The target was a cyclic-phosphate processing Receiver domain-containing protein from Nocardiaceae, possibly represented here by a single domain. Its binding site comprised a helix rich in aromatic side chains and the loop that follows it.

Target sequence: MKLFVDDERPAPDGWELAKTAEYAITLLNFQRFFSCQVEQLSLDHDLGYTADTVMPVLYWMRDNEFWPDELYVHTANEDAEEVMLAFIRANAPSGVLRGWGCNFWGTGPDSRIQNWQPIPCPCTDLQAMHDRSFGDYMRCADCGTYYDTDGSRL

Starting sequence of the 90-residue minibinder: QLPLSEIDFDLDSQKDVKISPKGMERLKDFIEQTKKIFGGEDYDNIQVTIRKIKKGGKDYYKVTVTLRSSNDPSKVLTLSAEVPVENFNQ

This is the structural model for those sequences.
């Protein structure tokens, strides 16, 4: 399954759409109950005009130890993006987080975008990083995707 | 906890749908959790439709779960998902 969680933007062609965290969790839980693969999951943060967010999906994935093969964050909310990325890095298996940015899928907060296509970052500007507990790694300067020193995506 | 008598099954009339006891138990457990997520007790009518489909040369079950309230006809929740036949029945 390929799942896009967003209340305003259309899903990419061939992706399922969930407009709420509860519906997204229900779809993911169906896949979990039947040992099905979630190939790709992409998350907006703000799901409506209220305080409703995608965070319950992240909490559910941590609590059930059920992660997609590839996880993306596509929010325009920069503060929320930072929180989501920190949560995913702390809780998801290595290599699950694949990309982030509000225009990652060629969509912005502009509701006029009807037929967008994925615009993945080429990750050509890698910065060497060091963490005392994790060790050496690379970070894309443009999109912030993390890599191991051997080029494997973190 | 969810008795089978509360579920109306509509299996594919072409008789290609075979459901293992384990697959049935997982489906019941899934429906029970879904009811808890969506306000539980008001959903007293459960319909499950299972159709066999082919995608990329592989057999899947297309499962549709519809939850309805006899007390409020506007309360309808429909979920549809596709699962490999082998995963459903293992």
């Amino acid at each position: 399954m390929k799942l896009f969680v967003d209340d305003e933007r259309p899903a990419p062609d061939g992706w399922e759409l969930a407009k709420t965290a509860e519906y997204a969790i229900t779809l993911l839980n169906f896949q979990r109950f039947f040992s099905c693969q979630v190939e790709q999951l992409s998350l907006d943060h703000d799901l409506g005009y209220t305080a409703d967010t995608v965070m319950p999906v992240l909490y559910w994935m941590r609590d059930n130890e059920f992660w997609p093969d590839e996880l993306y964050v596509h929010t325009a909310n920069e503060d929320a993006e930072e929180v989501m990325l920190a949560f995913i890095r702390a809780n998801a298996p290595s290599g699950v987080l694949r990309g982030w940015g509000c225009n990652f899928w060629g969509t912005g907060p502009d509701s006029r975008i009807q037929n967008w296509q994925p615009i993945p970052c080429p990750c050509t500007d890698l910065q060497a990083m060091h963490d005392r507990s994790f060790g050496d790694y690379m970070r894309c300067a443009d999109c912030g995707t993390y890599y191991d020193t051997d080029g494997s995506r973190l | 906890q969810l008795p089978l008598s509360e579920i109306d099954f509509d299996l594919d009339s072409q008789k290609d749908v075979k459901i293992s006891p384990k697959g049935m138990e997982r489906l019941k457990d899934f429906i029970e959790q879904t009811k808890k997520i969506f306000g539980g007790e008001d959903y007293d009518n459960i319909q499950v439709t299972i159709r066999k489909i082919k995608k990329g040369g592989k057999d899947y079950y297309k499962v549709t779960v519809t939850l309805r309230s006899s007390n409020d006809p506007s309360k309808v929740l429909t979920l549809s998902a596709e699962v490999p036949v082998e995963n459903f029945n293992q």

Nothing was tested experimentally; all structures and effects on binding were computational predictions. Initially, binder helix 1 lay along the target from E22 to F34, while binder V63, L79, A81 and V83 contributed from strands 2 and 3, and N87 and F88 from a loop. Each step introduced one mutation into the baseline, the best design up to that point.

In step 1, the complex carrying F88L was predicted to be less stable than the baseline. Either side chain at this loop position touched target F34, but binder F30 lost target T26 and N29 as the contacts rearranged. The branched leucine may have fitted less well than the aromatic ring.

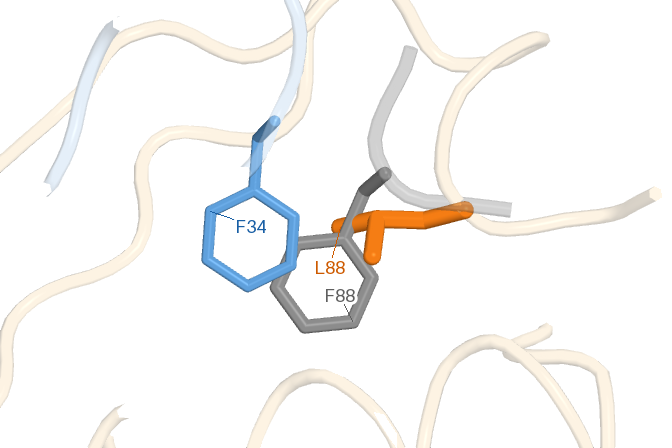
F88L beside target F34, with the old side chain in gray, the new one in orange and the target residue in blue. Only one of the repeated predictions is pictured each time, with dashes for its possible hydrogen bonds; only those that persist from model to model count as bonds in the text.

In step 2, according to the model, F30M probably lowered affinity. The original phenylalanine, in helix 1, spanned target T26, N29, F30 and F33, whereas methionine reached only F30 and F33. A flexible hydrophobic chain apparently could not replace the broad ring.

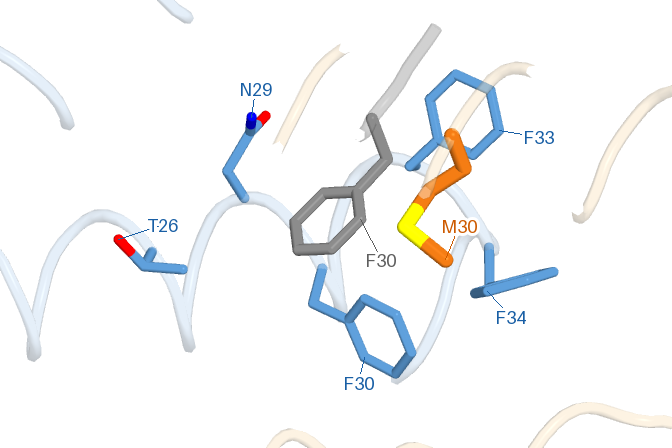
F30M with target T26, N29, F30, F33 and F34.

With L27R in place in step 3, the target was predicted to be engaged about as well as by the baseline, which was retained. Leucine in helix 1 had rested against target F34; arginine found no lasting partner. The binder shifted, and its V63 met target F34, possibly compensating.

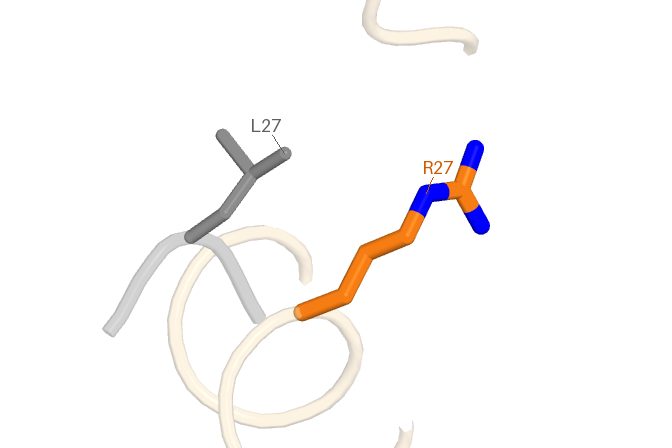
L27R, with the previous binder superimposed on the new pose.

Had F30L been adopted in step 4, the target would have been held far more weakly, by the model's estimate. Leucine touched target F30, F33 and F34 but, like methionine, missed T26 and N29. Binder L27, F38 and V83 also lost contacts, suggesting that the smaller side chain disturbed the wider fit.

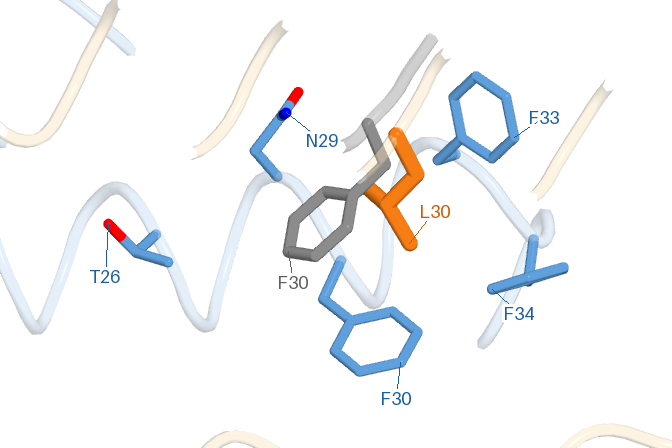
F30L with target T26, N29, F30, F33 and F34.

Incorporating P84V in step 5 was expected to leave affinity essentially unaltered, and it was not kept. The proline in strand 3 only grazed target C36, and valine made no persistent contact, consistent with a peripheral position.

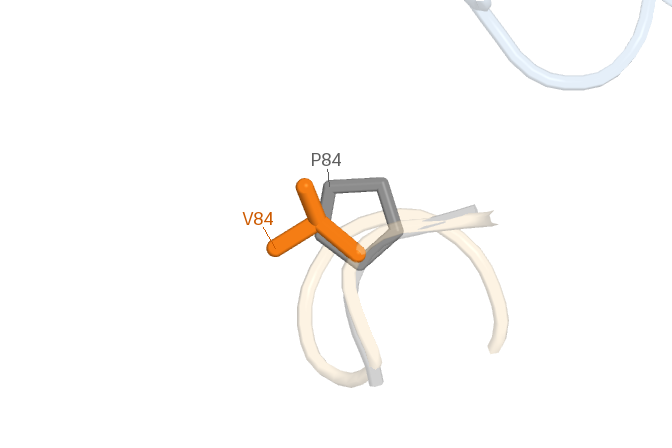
P84V, with the previous binder overlaid on the new pose.

In step 6, the V83L variant's affinity was estimated to be far lower than that of the baseline. Valine in strand 3 had nestled against target F30, F34 and C36. The variant could not be placed reliably, so its contacts were unknown, but the longer leucine may have crowded this spot.

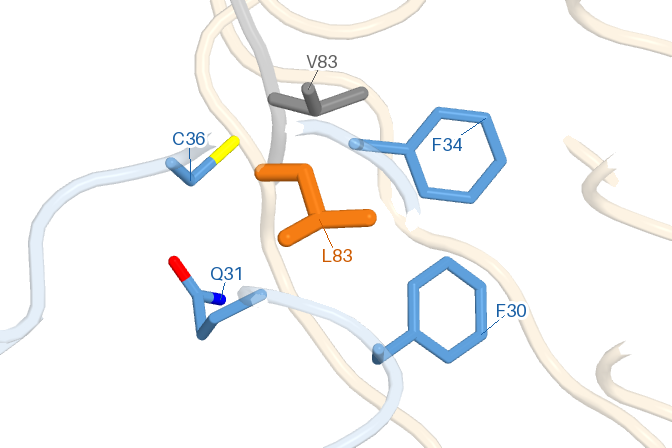
V83L with target F30, Q31, F34 and C36.

Carrying V83H in step 7, the modelled complex appeared far less stable than the baseline. Again, no dependable binding arrangement emerged. Histidine is larger and more polar than valine, and either property could have been unwelcome beside target F30, F34 and C36.

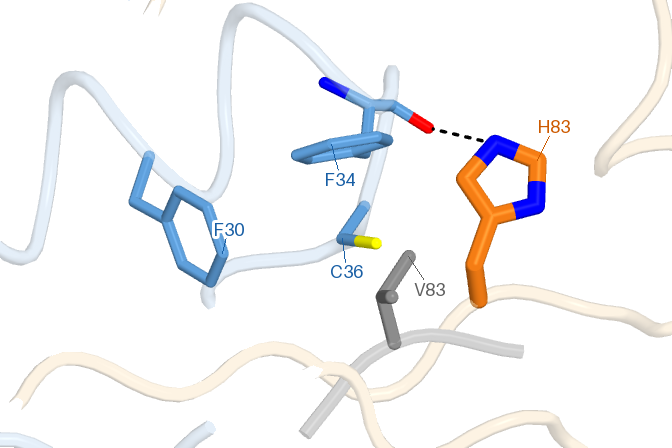
V83H with target F30, F34 and C36.

In step 8, the model indicated that D29N probably did not alter affinity, and the baseline stood. Aspartate and asparagine at this helix 1 position both lay against target F33, suggesting that the negative charge mattered little.

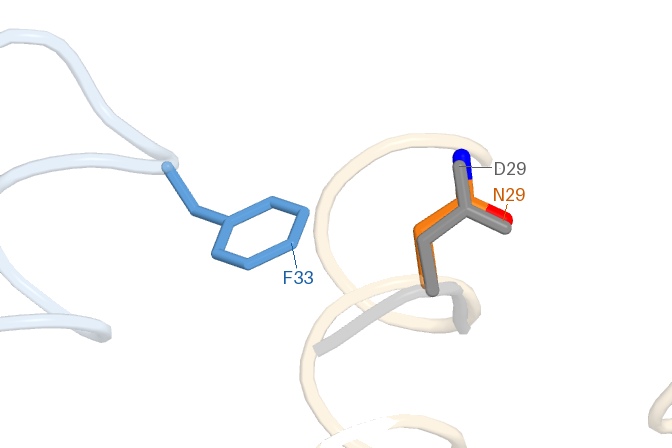
D29N beside target F33.

With F30D in step 9, predicted engagement of the target was worse than for the baseline. Aspartate touched only target F34, giving up all of the ring's contacts, and the binder moved, losing the hydrogen bond from its Q33 to target N29. A short, charged side chain was presumably ill suited to this largely nonpolar surface.

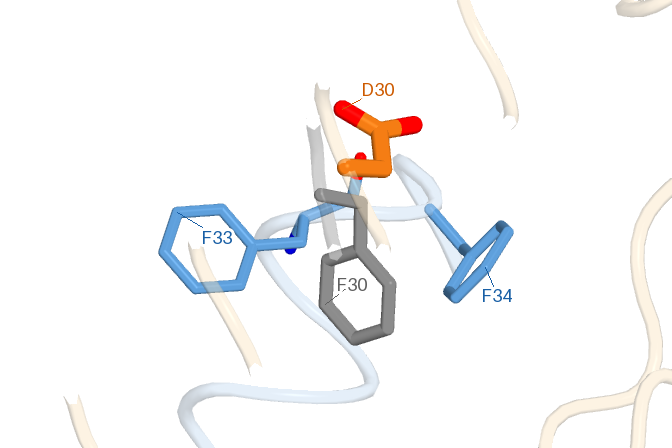
F30D with target F33 and F34, the previous binder superimposed on the new pose.

Were F88M adopted in step 10, the target was expected to be held about equally tightly, so the starting design remained the baseline. Methionine preserved the contact with target F34. Since leucine had also done so yet fared worse, shape or flexibility may have mattered beyond hydrophobicity.

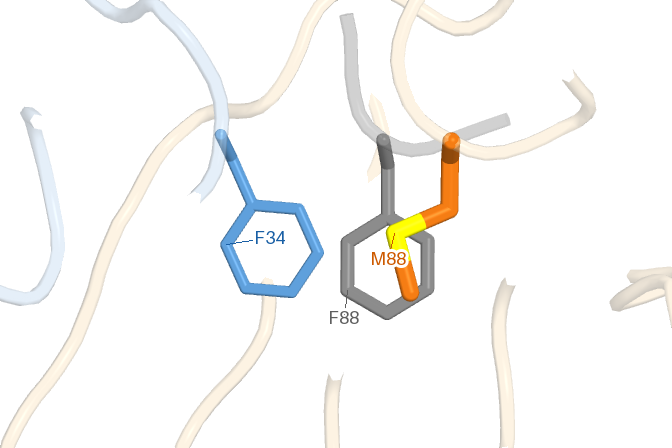
F88M beside target F34.

Incorporating K75E in step 11 was predicted to boost affinity, and the variant became the baseline. Neither lysine nor glutamate at this loop position had a persistent target partner, so the contacts did not explain the gain. A longer-range effect of the charge reversal was one possibility.

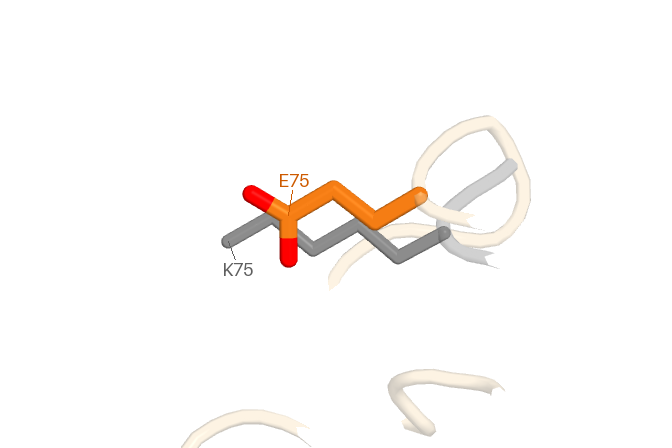
K75E in the binder.

In step 12, the affinity of F30L, now on the K75E background, was estimated to be far below the baseline's. Leucine again exchanged target T26 and N29 for F34. Added contacts from binder R26 and V65 apparently did not make up the loss.

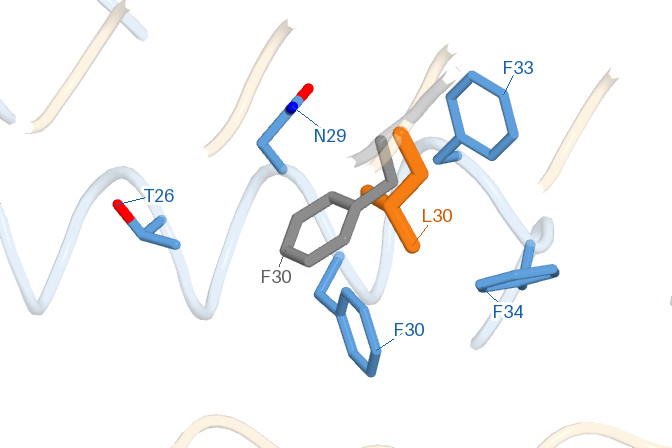
F30L among target T26, N29, F30, F33 and F34.

In step 13, the complex bearing L27H was computed to be much less stable than the baseline. Leucine only brushed target F34 in this background, and the histidine variant had no reliable placement. Losing so light a contact did not readily explain so large an effect.

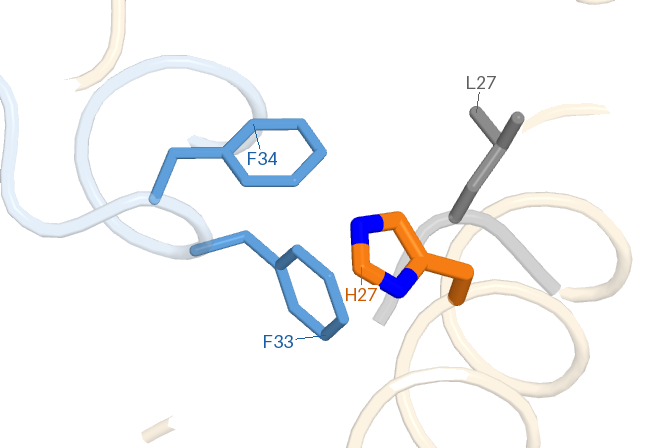
L27H with target F33 and F34.

In step 14, per the model, V83A probably raised affinity, and it was carried forward with K75E. Alanine kept target F30 but relinquished F34 and C36. Binder R26 gained a hydrogen bond to the backbone of target F33, while binder N87 lost its bond to that of target S35. Together with the leucine and histidine results, this suggested that less bulk at position 83 let the partners settle more comfortably.

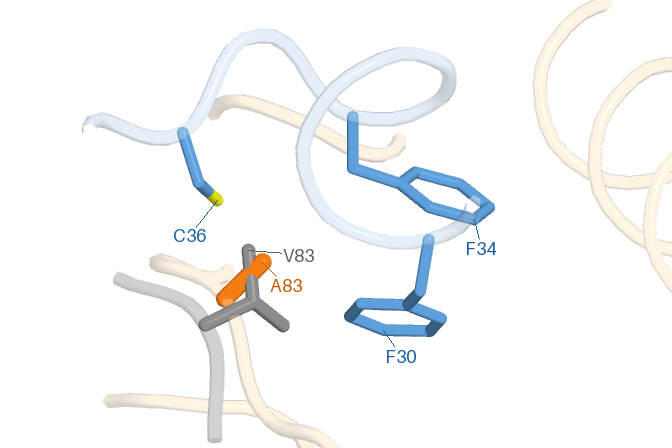
V83A with target F30, F34 and C36.

With L27Y in place in step 15, the target was engaged far worse in the prediction than by the baseline. Tyrosine met target F33 instead of F34, and the binder was repositioned. Its D29 formed a salt bridge with target R32, and its Q33 hydrogen-bonded to target W60 and N64 instead of N29. The bulky ring may have forced an arrangement that these polar contacts could not redeem.

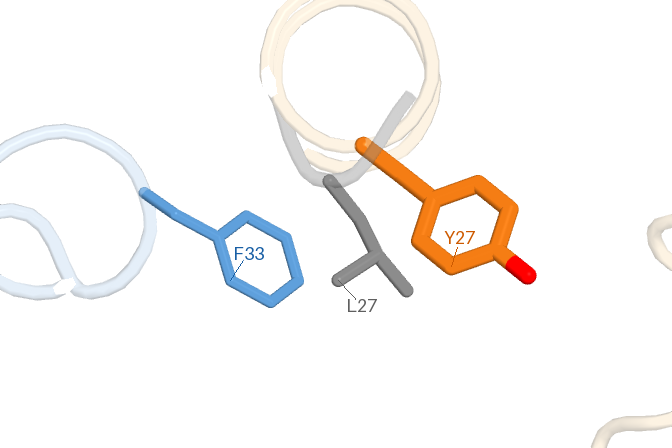
L27Y beside target F33, with the previous binder overlaid on the new pose.

On adoption of L77I in step 16, the target was expected to be held more tightly, and the mutation joined the baseline. Neither side chain at this strand 3 position touched the target consistently, leaving the gain unexplained by contacts. Isoleucine, being β-branched, favors strands and might have steadied the binder's sheet.

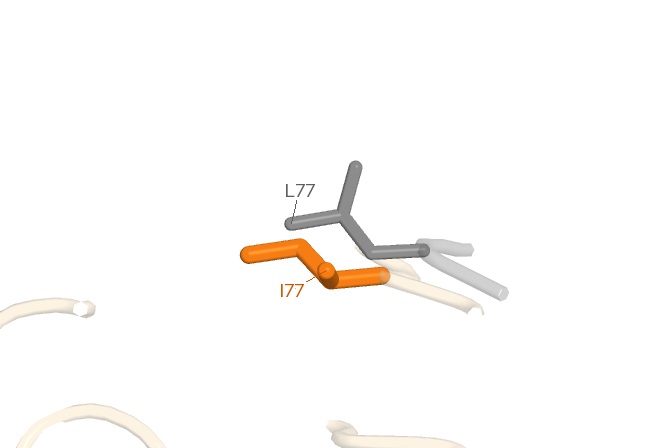
L77I in the binder.

Incorporating F30L into this baseline in step 17 was predicted to reduce affinity greatly, and it was discarded. Leucine once more reached target F30, F33 and F34 without T26 or N29, and binder L27 and D29 lost their contacts. The accumulated mutations had apparently not relieved the need for the ring.

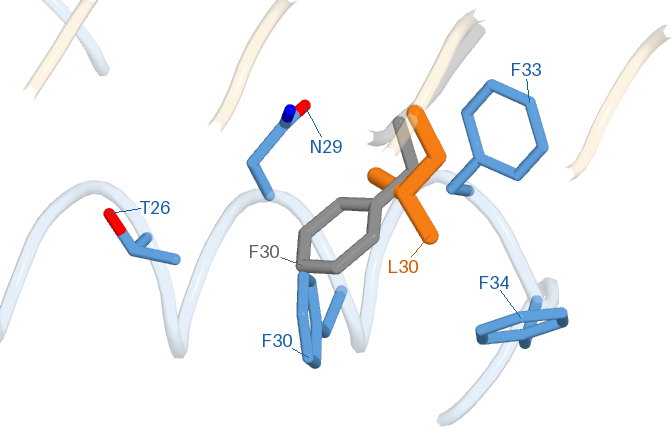
F30L alongside target T26, N29, F30, F33 and F34.

The best design overall combined K75E, L77I and V83A. It was predicted to bind far better than the starting design, and its interface was modelled with confidence.

Final sequence: QLPLSEIDFDLDSQKDVKISPKGMERLKDFIEQTKKIFGGEDYDNIQVTIRKIKKGGKDYYKVTVTLRSSNDPSEVITLSAEAPVENFNQ

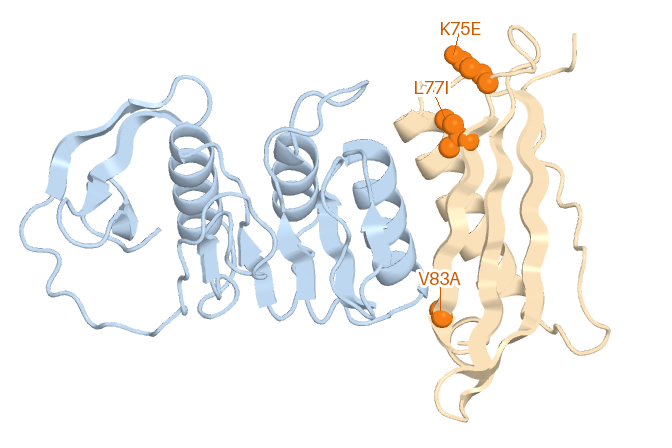
The final complex, with the target in pale blue, the binder in pale orange and the side chains introduced by K75E, L77I and V83A as orange spheres.

Overall, the predictions favored a binder that covered target F30, F33 and F34 with closely fitting, mostly nonpolar side chains. Binder F30 was central, bridging target T26 and N29 to F30 and F33, and it outperformed methionine, aspartate and especially leucine. Binder V63, A81 and A83 surrounded target F30, and binder L27 and F88 met target F34. Further along, binder T34, I37, F38 and L79 covered target E22, Y23, I25 and T26. Hydrogen bonds ran from binder R26 and N87 to the backbone of target F33 and F34, respectively, and from binder Q33 to target N29. Most of these supporting positions were never varied, so their preferences remained untested.

Among the binder positions that were varied, the predictions favored phenylalanine at 30, a small alanine at 83, phenylalanine or methionine at 88, and leucine or arginine at 27. Glutamate at 75 and isoleucine at 77 helped without steady target contact, while asparagine at 29 and valine at 84 were neutral. The choices to avoid, on the same predictions, were loss of the ring at 30, side chains larger than valine at 83, histidine or tyrosine at 27, and leucine at 88.